User: The target is a PTS EIIB type-1 domain-containing protein.

Target sequence: MSQAQQIVDALGGFDNIVEIEPCITRLRCELEDASVVDEAALKSAGAHGVLVMGDTVQVIVGPNADNISEDIEDLR

Starting antibody Fv, numbered sequentially along each chain: VH: QVQLVQSGAEVKKPGASVKVSCKASGYTFTDGGMNWVRQAPGQGLEWIGWIRPEYGNTKYNEKFKGRVTMTRDTSISTAYMELSRLRSDDTAVYYCATGGPGSFRKMLYWGQGTLVTVSS VL: DIQMTQSPSSLSASVGDRVTITCKASQNIDDDLAWFQQKPGKAPKALIYSATTLQSGVPSRFSGSGSGTDFTLTISSLQPEDFATYYCQQDFVTPPTFGQGTKLEIK

This is the structural model for those sequences.
């Protein structure tokens, strides 16, 4: 399973993802319901940190954020 | 050049609905997001919500949830914002704003604004 | 929601002055901060995004600085056309929120 698919699954799948935007080293994830986020799965998928603020989730993935974001869009 | 052109001013009674249009040009409409923002007379700016034209998915400010619907027609590169059950304090200039291609959240290009007046 | 507080609420300055306007976020927003200029009867115009990146077509006398919670917009040499209200805005978390505005008057 790709890193991109692991991140999508940990965010609750595409039905839960409103938008993902890369911001240098983080993925800014807008969700329908952040309560379903699996932070442990995000860390297992390579996240260095996860910040949940309402339905906005920041996933710190390091310098490959742009590539990961592109890979996620390609899975749609 | 990225350009957003909005529909004209509206005068409404309390309880009515209004639908404002925003026609985009100068970029591929489905490559960016569209924000809606309002400004009451003499007041600051207030975000209403956002739509992704490609898929039609939305996110609304909780203040407006249940009264706002954002849609789009990709064949004519046009976004719409409908606000229902209007009150006098909904009187404002309503703006659409986009980051252009590849930017889903930013507000780099703005429409000219649509004045909506709600009065008895 | 993240509160955005601008200082000062208004100021007057002369052509040629260096002007600074500050914006404080109620919590860390990294560099997800934009600045807008709005003239009476007109739509806001984006000046700066991502705290420091100048929007295309904006004069180089405008600059942004800061990260985290404290941000500054600087106009290095004020021009007559810079009379306007200036707003900061965060897009770190939904809902994006704006500062209350700073009205800049030019003598």
């Amino acid at each position: 399973m790709s890193q991109a698919q692991q991140i999508v699954d940990a965010l609750g799948g595409f039905d839960n993802i409103v938008e993902i935007e890369p911001c240098i080293t983080r993925l800014r994830c807008e969700l329908e319901d952040a309560s379903v986020v699996d932070e442990a799965a995000l860390k297992s998928a390579g996240a260095h940190g996860v910040l949940v603020m309402g339905d906005t989730v920041q996933v710190i993935v390091g310098p490959n954020a742009d590539n990961i974001s592109e890979d996620i869009e390609d899975l749609r | 050049q990225v350009q957003l052109v909005q529909s004209g001013a509206e005068v409404k009674k309390p309880g009515a609905s209004v639908k404002v249009s925003c026609k985009a040009s100068g970029y591929t409409f489905t490559d960016g997001g569209m924000n809606w923002v309002r400004q009451a007379p003499g007041q600051g700016l207030e975000w209403i919500g956002w739509i992704r034209p490609e898929y039609g998915n939305t996110k609304y400010n909780e203040k407006f949830k249940g009264r706002v619907t954002m849609t789009r027609d990709t064949s004519i590169s046009t976004a719409y914002m409908e606000l229902s059950r209007l009150r006098s304090d909904d009187t404002a200039v309503y703006y659409c704003a986009t980051g252009g291609p590849g930017s889903f959240r930013k507000m780099l290009y703005w429409g000219q604004g649509t004045l909506v007046t709600v009065s008895s | 929601d993240i509160q955005m507080t601008q200082s000062p609420s208004s100021l007057s300055a002369s052509v040629g002055d260096r002007v600074t306007i500050t914006c404080k976020a109620s919590q860390n927003i990294d560099d997800d901060l934009a600045w807008f200029q709005q003239k009476p009867g007109k739509a806001p115009k984006a000046l700066i995004y991502s705290a420091t990146t100048l929007q295309s077509g904006v004069p180089s006398r405008f600059s942004g600085s800061g990260s985290g919670t404290d941000f500054t917009l600087t106009i290095s040499s004020l021009q007559p056309e810079d009379f306007a209200t200036y707003y900061c805005q965060q897009d770190f978390v939904t809902p994006p929120t704006f500062g209350q505005g700073t009205k800049l008057e030019i003598k």

Advisor: All structures and outcomes here are computed predictions about the binding interface, not measurements.

User: Heavy Phe104, in CDR-H3, rests against the target's Glu19. Does F104I give the target a stronger partner?

Advisor: No, a far weaker one is predicted, with no reliable placement on the target. The shorter, branched isoleucine may lack the reach to cover Glu19.

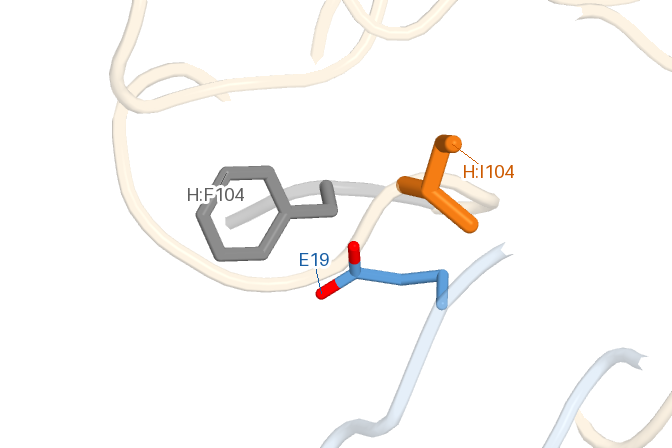
Heavy F104I laid onto the earlier pose near target Glu19, with the old side chain gray, the new one orange and target residues blue. In every panel, a dashed line is a polar contact in that particular model; some don't hold up in repeat predictions, and the text doesn't count them.

User: Light Thr94, in CDR-L3, hydrogen-bonds to target Arg28 and Glu30, and through its backbone to Thr56. Does T94Y make the binder stickier?

Advisor: No, much less sticky in the prediction, and its position becomes uncertain. Tyrosine keeps a hydroxyl, but probably holds it too far out for this compact polar network.

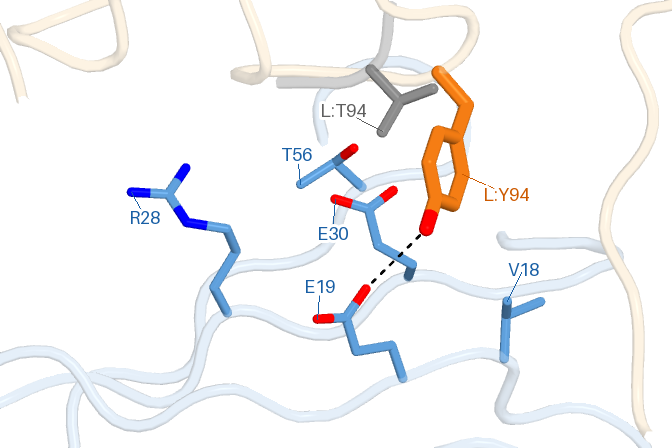
Light T94Y with target Arg28, Glu30 and Thr56.

User: Heavy Arg52, in CDR-H2, forms salt bridges with target Glu19 and Glu73, but lies near the like-charged Arg76. How would R52D change the interaction?

Advisor: It is expected to weaken it greatly, leaving no dependable binding mode. Aspartate likely replaces attraction to those glutamates with repulsion.

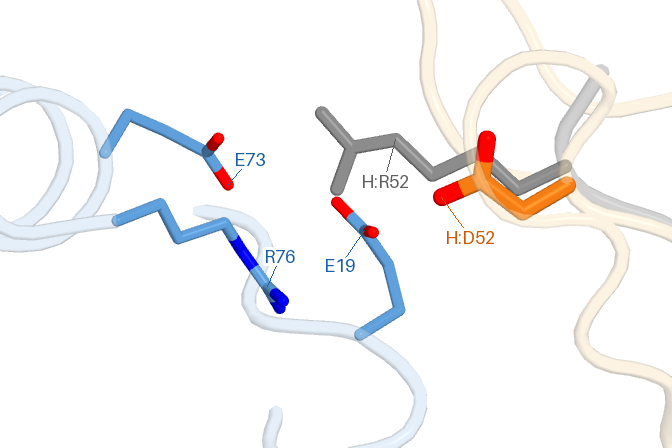
Heavy R52D laid onto the earlier pose near target Glu19, Glu73 and Arg76.

User: Light Phe92 lies against target Arg26, Leu51, Met53 and Gln58, and its backbone hydrogen-bonds to Arg28 and Gln58. Does F92R help or hurt?

Advisor: It hurts badly in the model, which finds no convincing complex. A positive charge probably suits neither the greasy Leu51 and Met53 nor the neighboring target arginines.

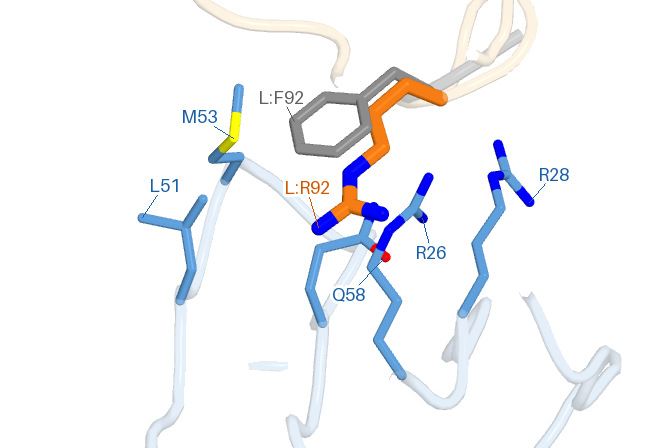
Light F92R laid onto the earlier pose near target Arg26, Arg28, Leu51, Met53 and Gln58.

User: Heavy Arg105 touches target Arg28 despite their shared charge. Does R105S weaken or strengthen binding?

Advisor: It sharply weakens predicted binding, and no clear pose emerges. Serine removes the like charge, but perhaps also bulk needed to fill this space.

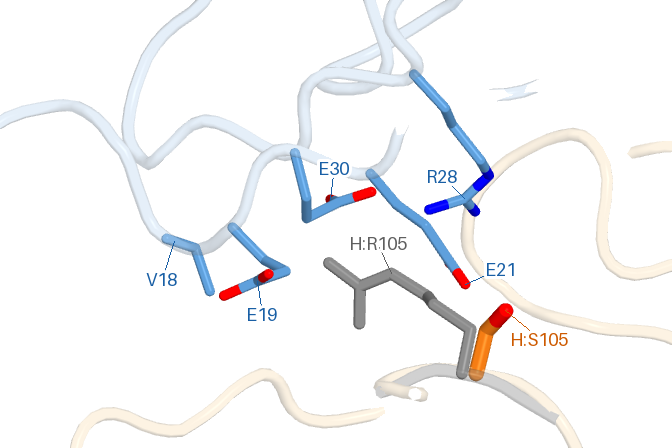
Heavy R105S laid onto the earlier pose near target Glu19, Glu21, Arg28 and Glu30.

User: Back at heavy Arg52, which pairs with target Glu19 and Glu73, does R52S make a stronger partner than the incumbent, still the starting design?

Advisor: No, the modelled partner is far weaker and cannot be placed with confidence. Since neutral serine fares poorly too, losing arginine's charge and reach seems costly even without added repulsion.

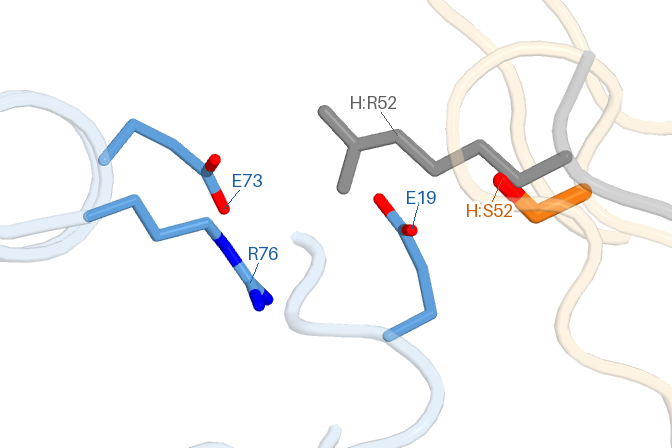
Heavy R52S with target Glu19, Glu73 and Arg76.

User: Does F104G, removing the heavy-chain ring that sits on target Glu19, make the binder stickier?

Advisor: No, it is predicted to be much less sticky, without a trustworthy pose. Glycine leaves nothing to cover Glu19 and may also loosen the loop.

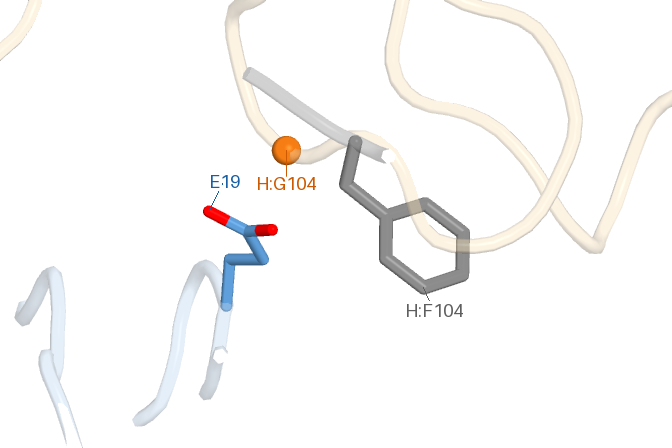
Heavy F104G with target Glu19.

User: How would F92M change the interaction, replacing the light-chain ring beside target Leu51 and Met53?

Advisor: It would greatly weaken the computed interaction, leaving the arrangement unresolved. Methionine is hydrophobic, but its flexible chain probably cannot stand in for a flat ring.

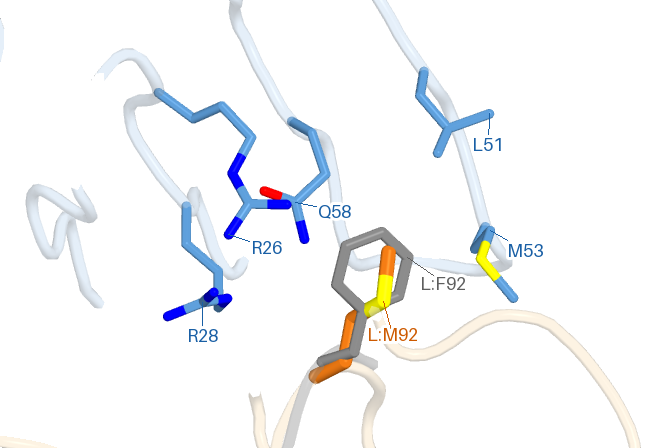
Light F92M with target Arg26, Leu51, Met53 and Gln58.

User: Does F92Y help or hurt at that same light-chain contact with target Arg26, Leu51, Met53 and Gln58?

Advisor: It hurts severely in the prediction, and the mutant has no credible docking. Only a hydroxyl is added, suggesting little tolerance for extra size or polarity.

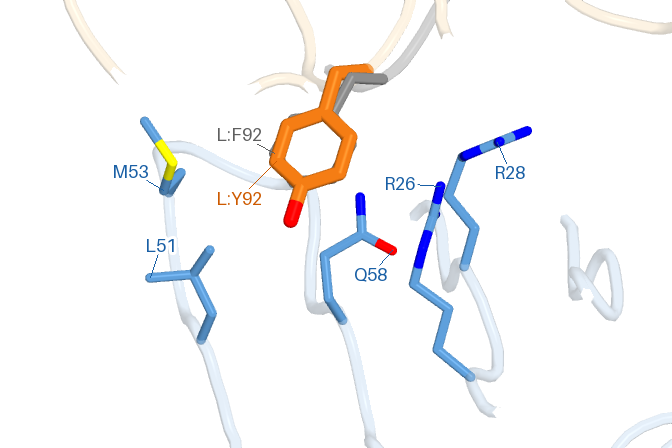
Light F92Y with target Arg26, Leu51, Met53 and Gln58.

User: Heavy Gly102, in CDR-H3, makes no consistent contact with the target. Does G102R weaken or strengthen binding?

Advisor: It strengthens predicted binding, and this mutant becomes the incumbent. Arg102 makes no lasting contact either, but heavy Ser103 and the backbone of heavy Phe104 gain hydrogen bonds to target Glu21. The effect looks indirect, perhaps through loop shape or general attraction to an acidic surface.

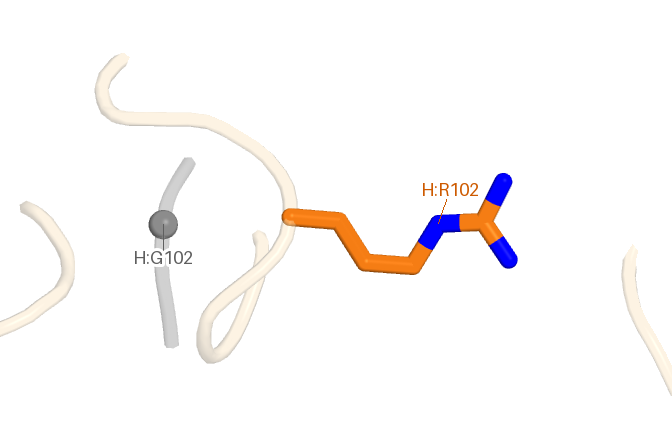
Heavy G102R, with no target residue close enough to be drawn.

User: Heavy Asn57, in CDR-H2, hydrogen-bonds to the backbone of target Val18. Does N57R give the target a stronger partner than the incumbent?

Advisor: Yes, a stronger one is predicted, so N57R is kept alongside G102R. Arg57 lies along target Val18, hydrogen-bonds to the Ile17 backbone and forms a salt bridge with Glu32. Its length and charge likely let it retain a backbone grip while reaching an acid that asparagine misses.

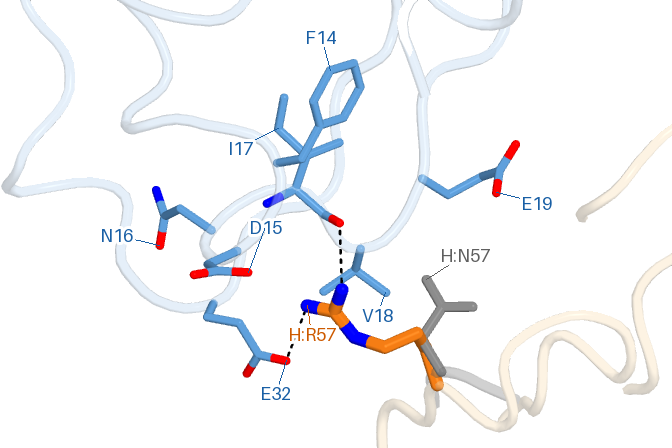
Heavy N57R with target Ile17, Val18 and Glu32.

User: In this incumbent, heavy Arg105 still touches target Arg28 and also forms a salt bridge with Glu21. Does R105F make the binder stickier?

Advisor: No, about equally sticky in the model, so Arg105 stays. The ring contacts target Glu19, Glu21, Arg28 and Glu30, and light Ile2 meets target Met53. However, the Glu21 salt bridge disappears, as do heavy Lys59's salt bridge to target Glu30 and light Phe92's backbone bond to target Arg28. These changes may cancel. Together with the serine result on the earlier design, this suggests bulk matters more here than charge.

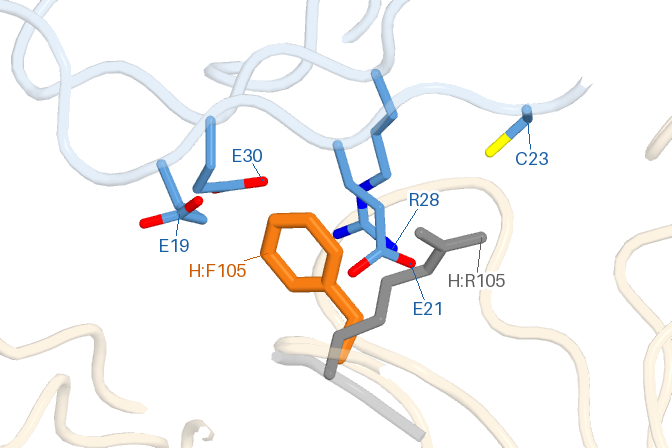
Heavy R105F with target Glu19, Glu21, Arg28 and Glu30.

User: Heavy Phe104 still rests on target Glu19. How would F104R change the interaction?

Advisor: It is expected to strengthen it, and the substitution joins the incumbent. Arg104 keeps contact with target Glu19, forms salt bridges with Glu19 and Glu73, and hydrogen-bonds to the Ile20 backbone, while its own backbone bonds to Glu21. Heavy Arg105 trades its Glu21 salt bridge for contact with Glu19. Unlike isoleucine or glycine, arginine probably preserves the ring's reach, and it adds a complementary charge.

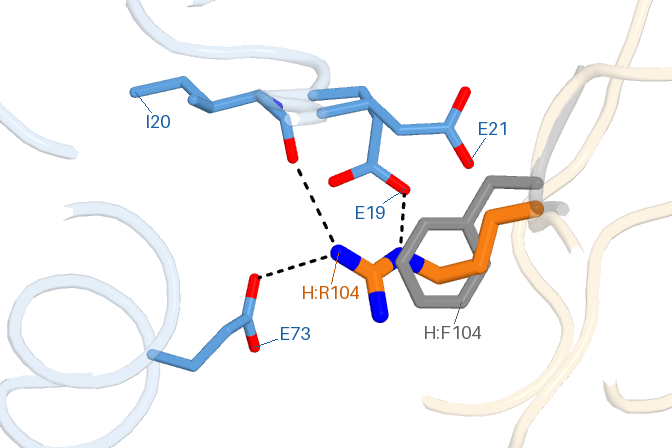
Heavy F104R with target Glu19, Ile20, Glu21 and Glu73.

User: Light Phe92 now sits against target Arg26, Leu51, Met53 and Gln58, with a backbone bond to Gln58. Does F92W help or hurt?

Advisor: It hurts predicted binding greatly, so phenylalanine stays. Tryptophan keeps those contacts and regains the backbone bond to target Arg28, while light Asp30 stops resting against target Arg26 and heavy Arg105 leaves target Glu19. The larger ring may nudge the interface out of place, but the contacts do not explain so large a drop.

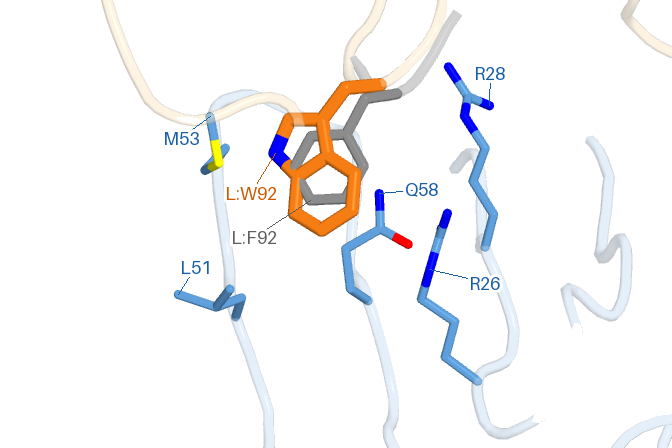
Light F92W with target Arg26, Arg28, Leu51, Met53 and Gln58.

User: Heavy Tyr55, in CDR-H2, leans on target Arg76. Does Y55W weaken or strengthen binding?

Advisor: Neither; computed binding is about steady, and the incumbent stands. Tryptophan also lies against Arg76, while heavy Arg105 swaps its contact with target Glu19 for a salt bridge to Glu21. Either aromatic face seems an adequate partner for Arg76.

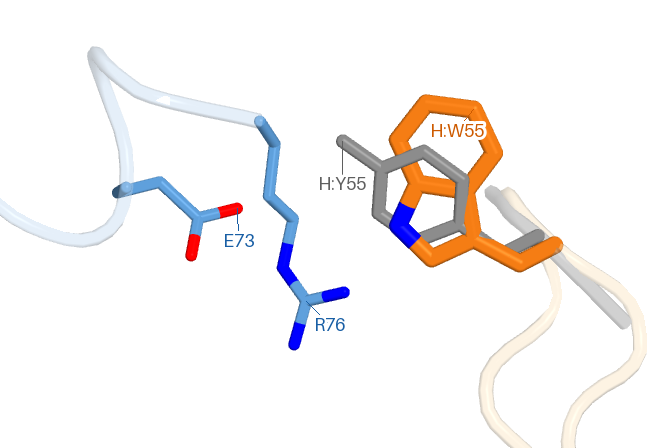
Heavy Y55W with target Glu73 and Arg76.

User: Which design is best overall?

Advisor: The one carrying heavy N57R, G102R and F104R. It is predicted to bind far better than the start, with a confidently modelled interface.

Its sequence: VH: QVQLVQSGAEVKKPGASVKVSCKASGYTFTDGGMNWVRQAPGQGLEWIGWIRPEYGRTKYNEKFKGRVTMTRDTSISTAYMELSRLRSDDTAVYYCATGGPRSRRKMLYWGQGTLVTVSS VL: DIQMTQSPSSLSASVGDRVTITCKASQNIDDDLAWFQQKPGKAPKALIYSATTLQSGVPSRFSGSGSGTDFTLTISSLQPEDFATYYCQQDFVTPPTFGQGTKLEIK

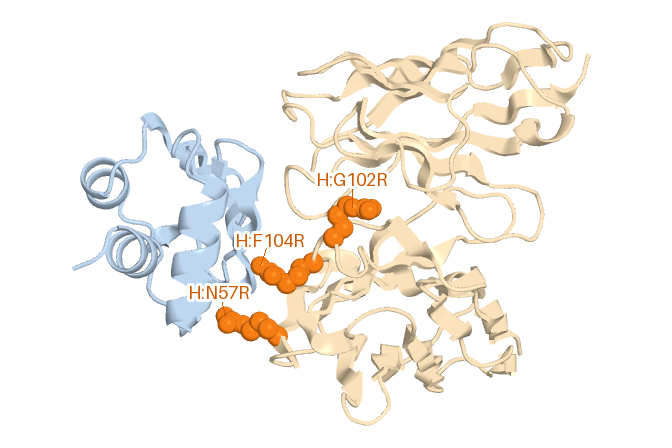
The final complex, with the target pale blue, the binder pale orange and side chains that differ from the start as orange spheres.

User: What does this target want from a binder?

Advisor: The predictions favor long, positive heavy-chain side chains facing its acids: Arg52 and Arg104 at target Glu19 and Glu73, and Arg57 at target Glu32 and the backbone around Ile17. Heavy Arg102 seems to help indirectly. Heavy position 105 appears to need bulk, and heavy 55 accepts tyrosine or tryptophan. Heavy Trp50 covers target Val18 and Glu19, and heavy Lys59 pairs with target Glu30 and Asp55, though neither is varied here.

On the light chain, the predictions favor phenylalanine at 92 against target Leu51 and Met53, and the small, polar Thr94 beside target Glu30. Light Asp30, Asp31 and Asp32, also untested, complement target Arg26.

The changes they disfavor are short side chains at heavy 52, 104 or 105, a negative charge at heavy 52, a large ring at light 94, and every tested replacement of light Phe92, even its aromatic relatives.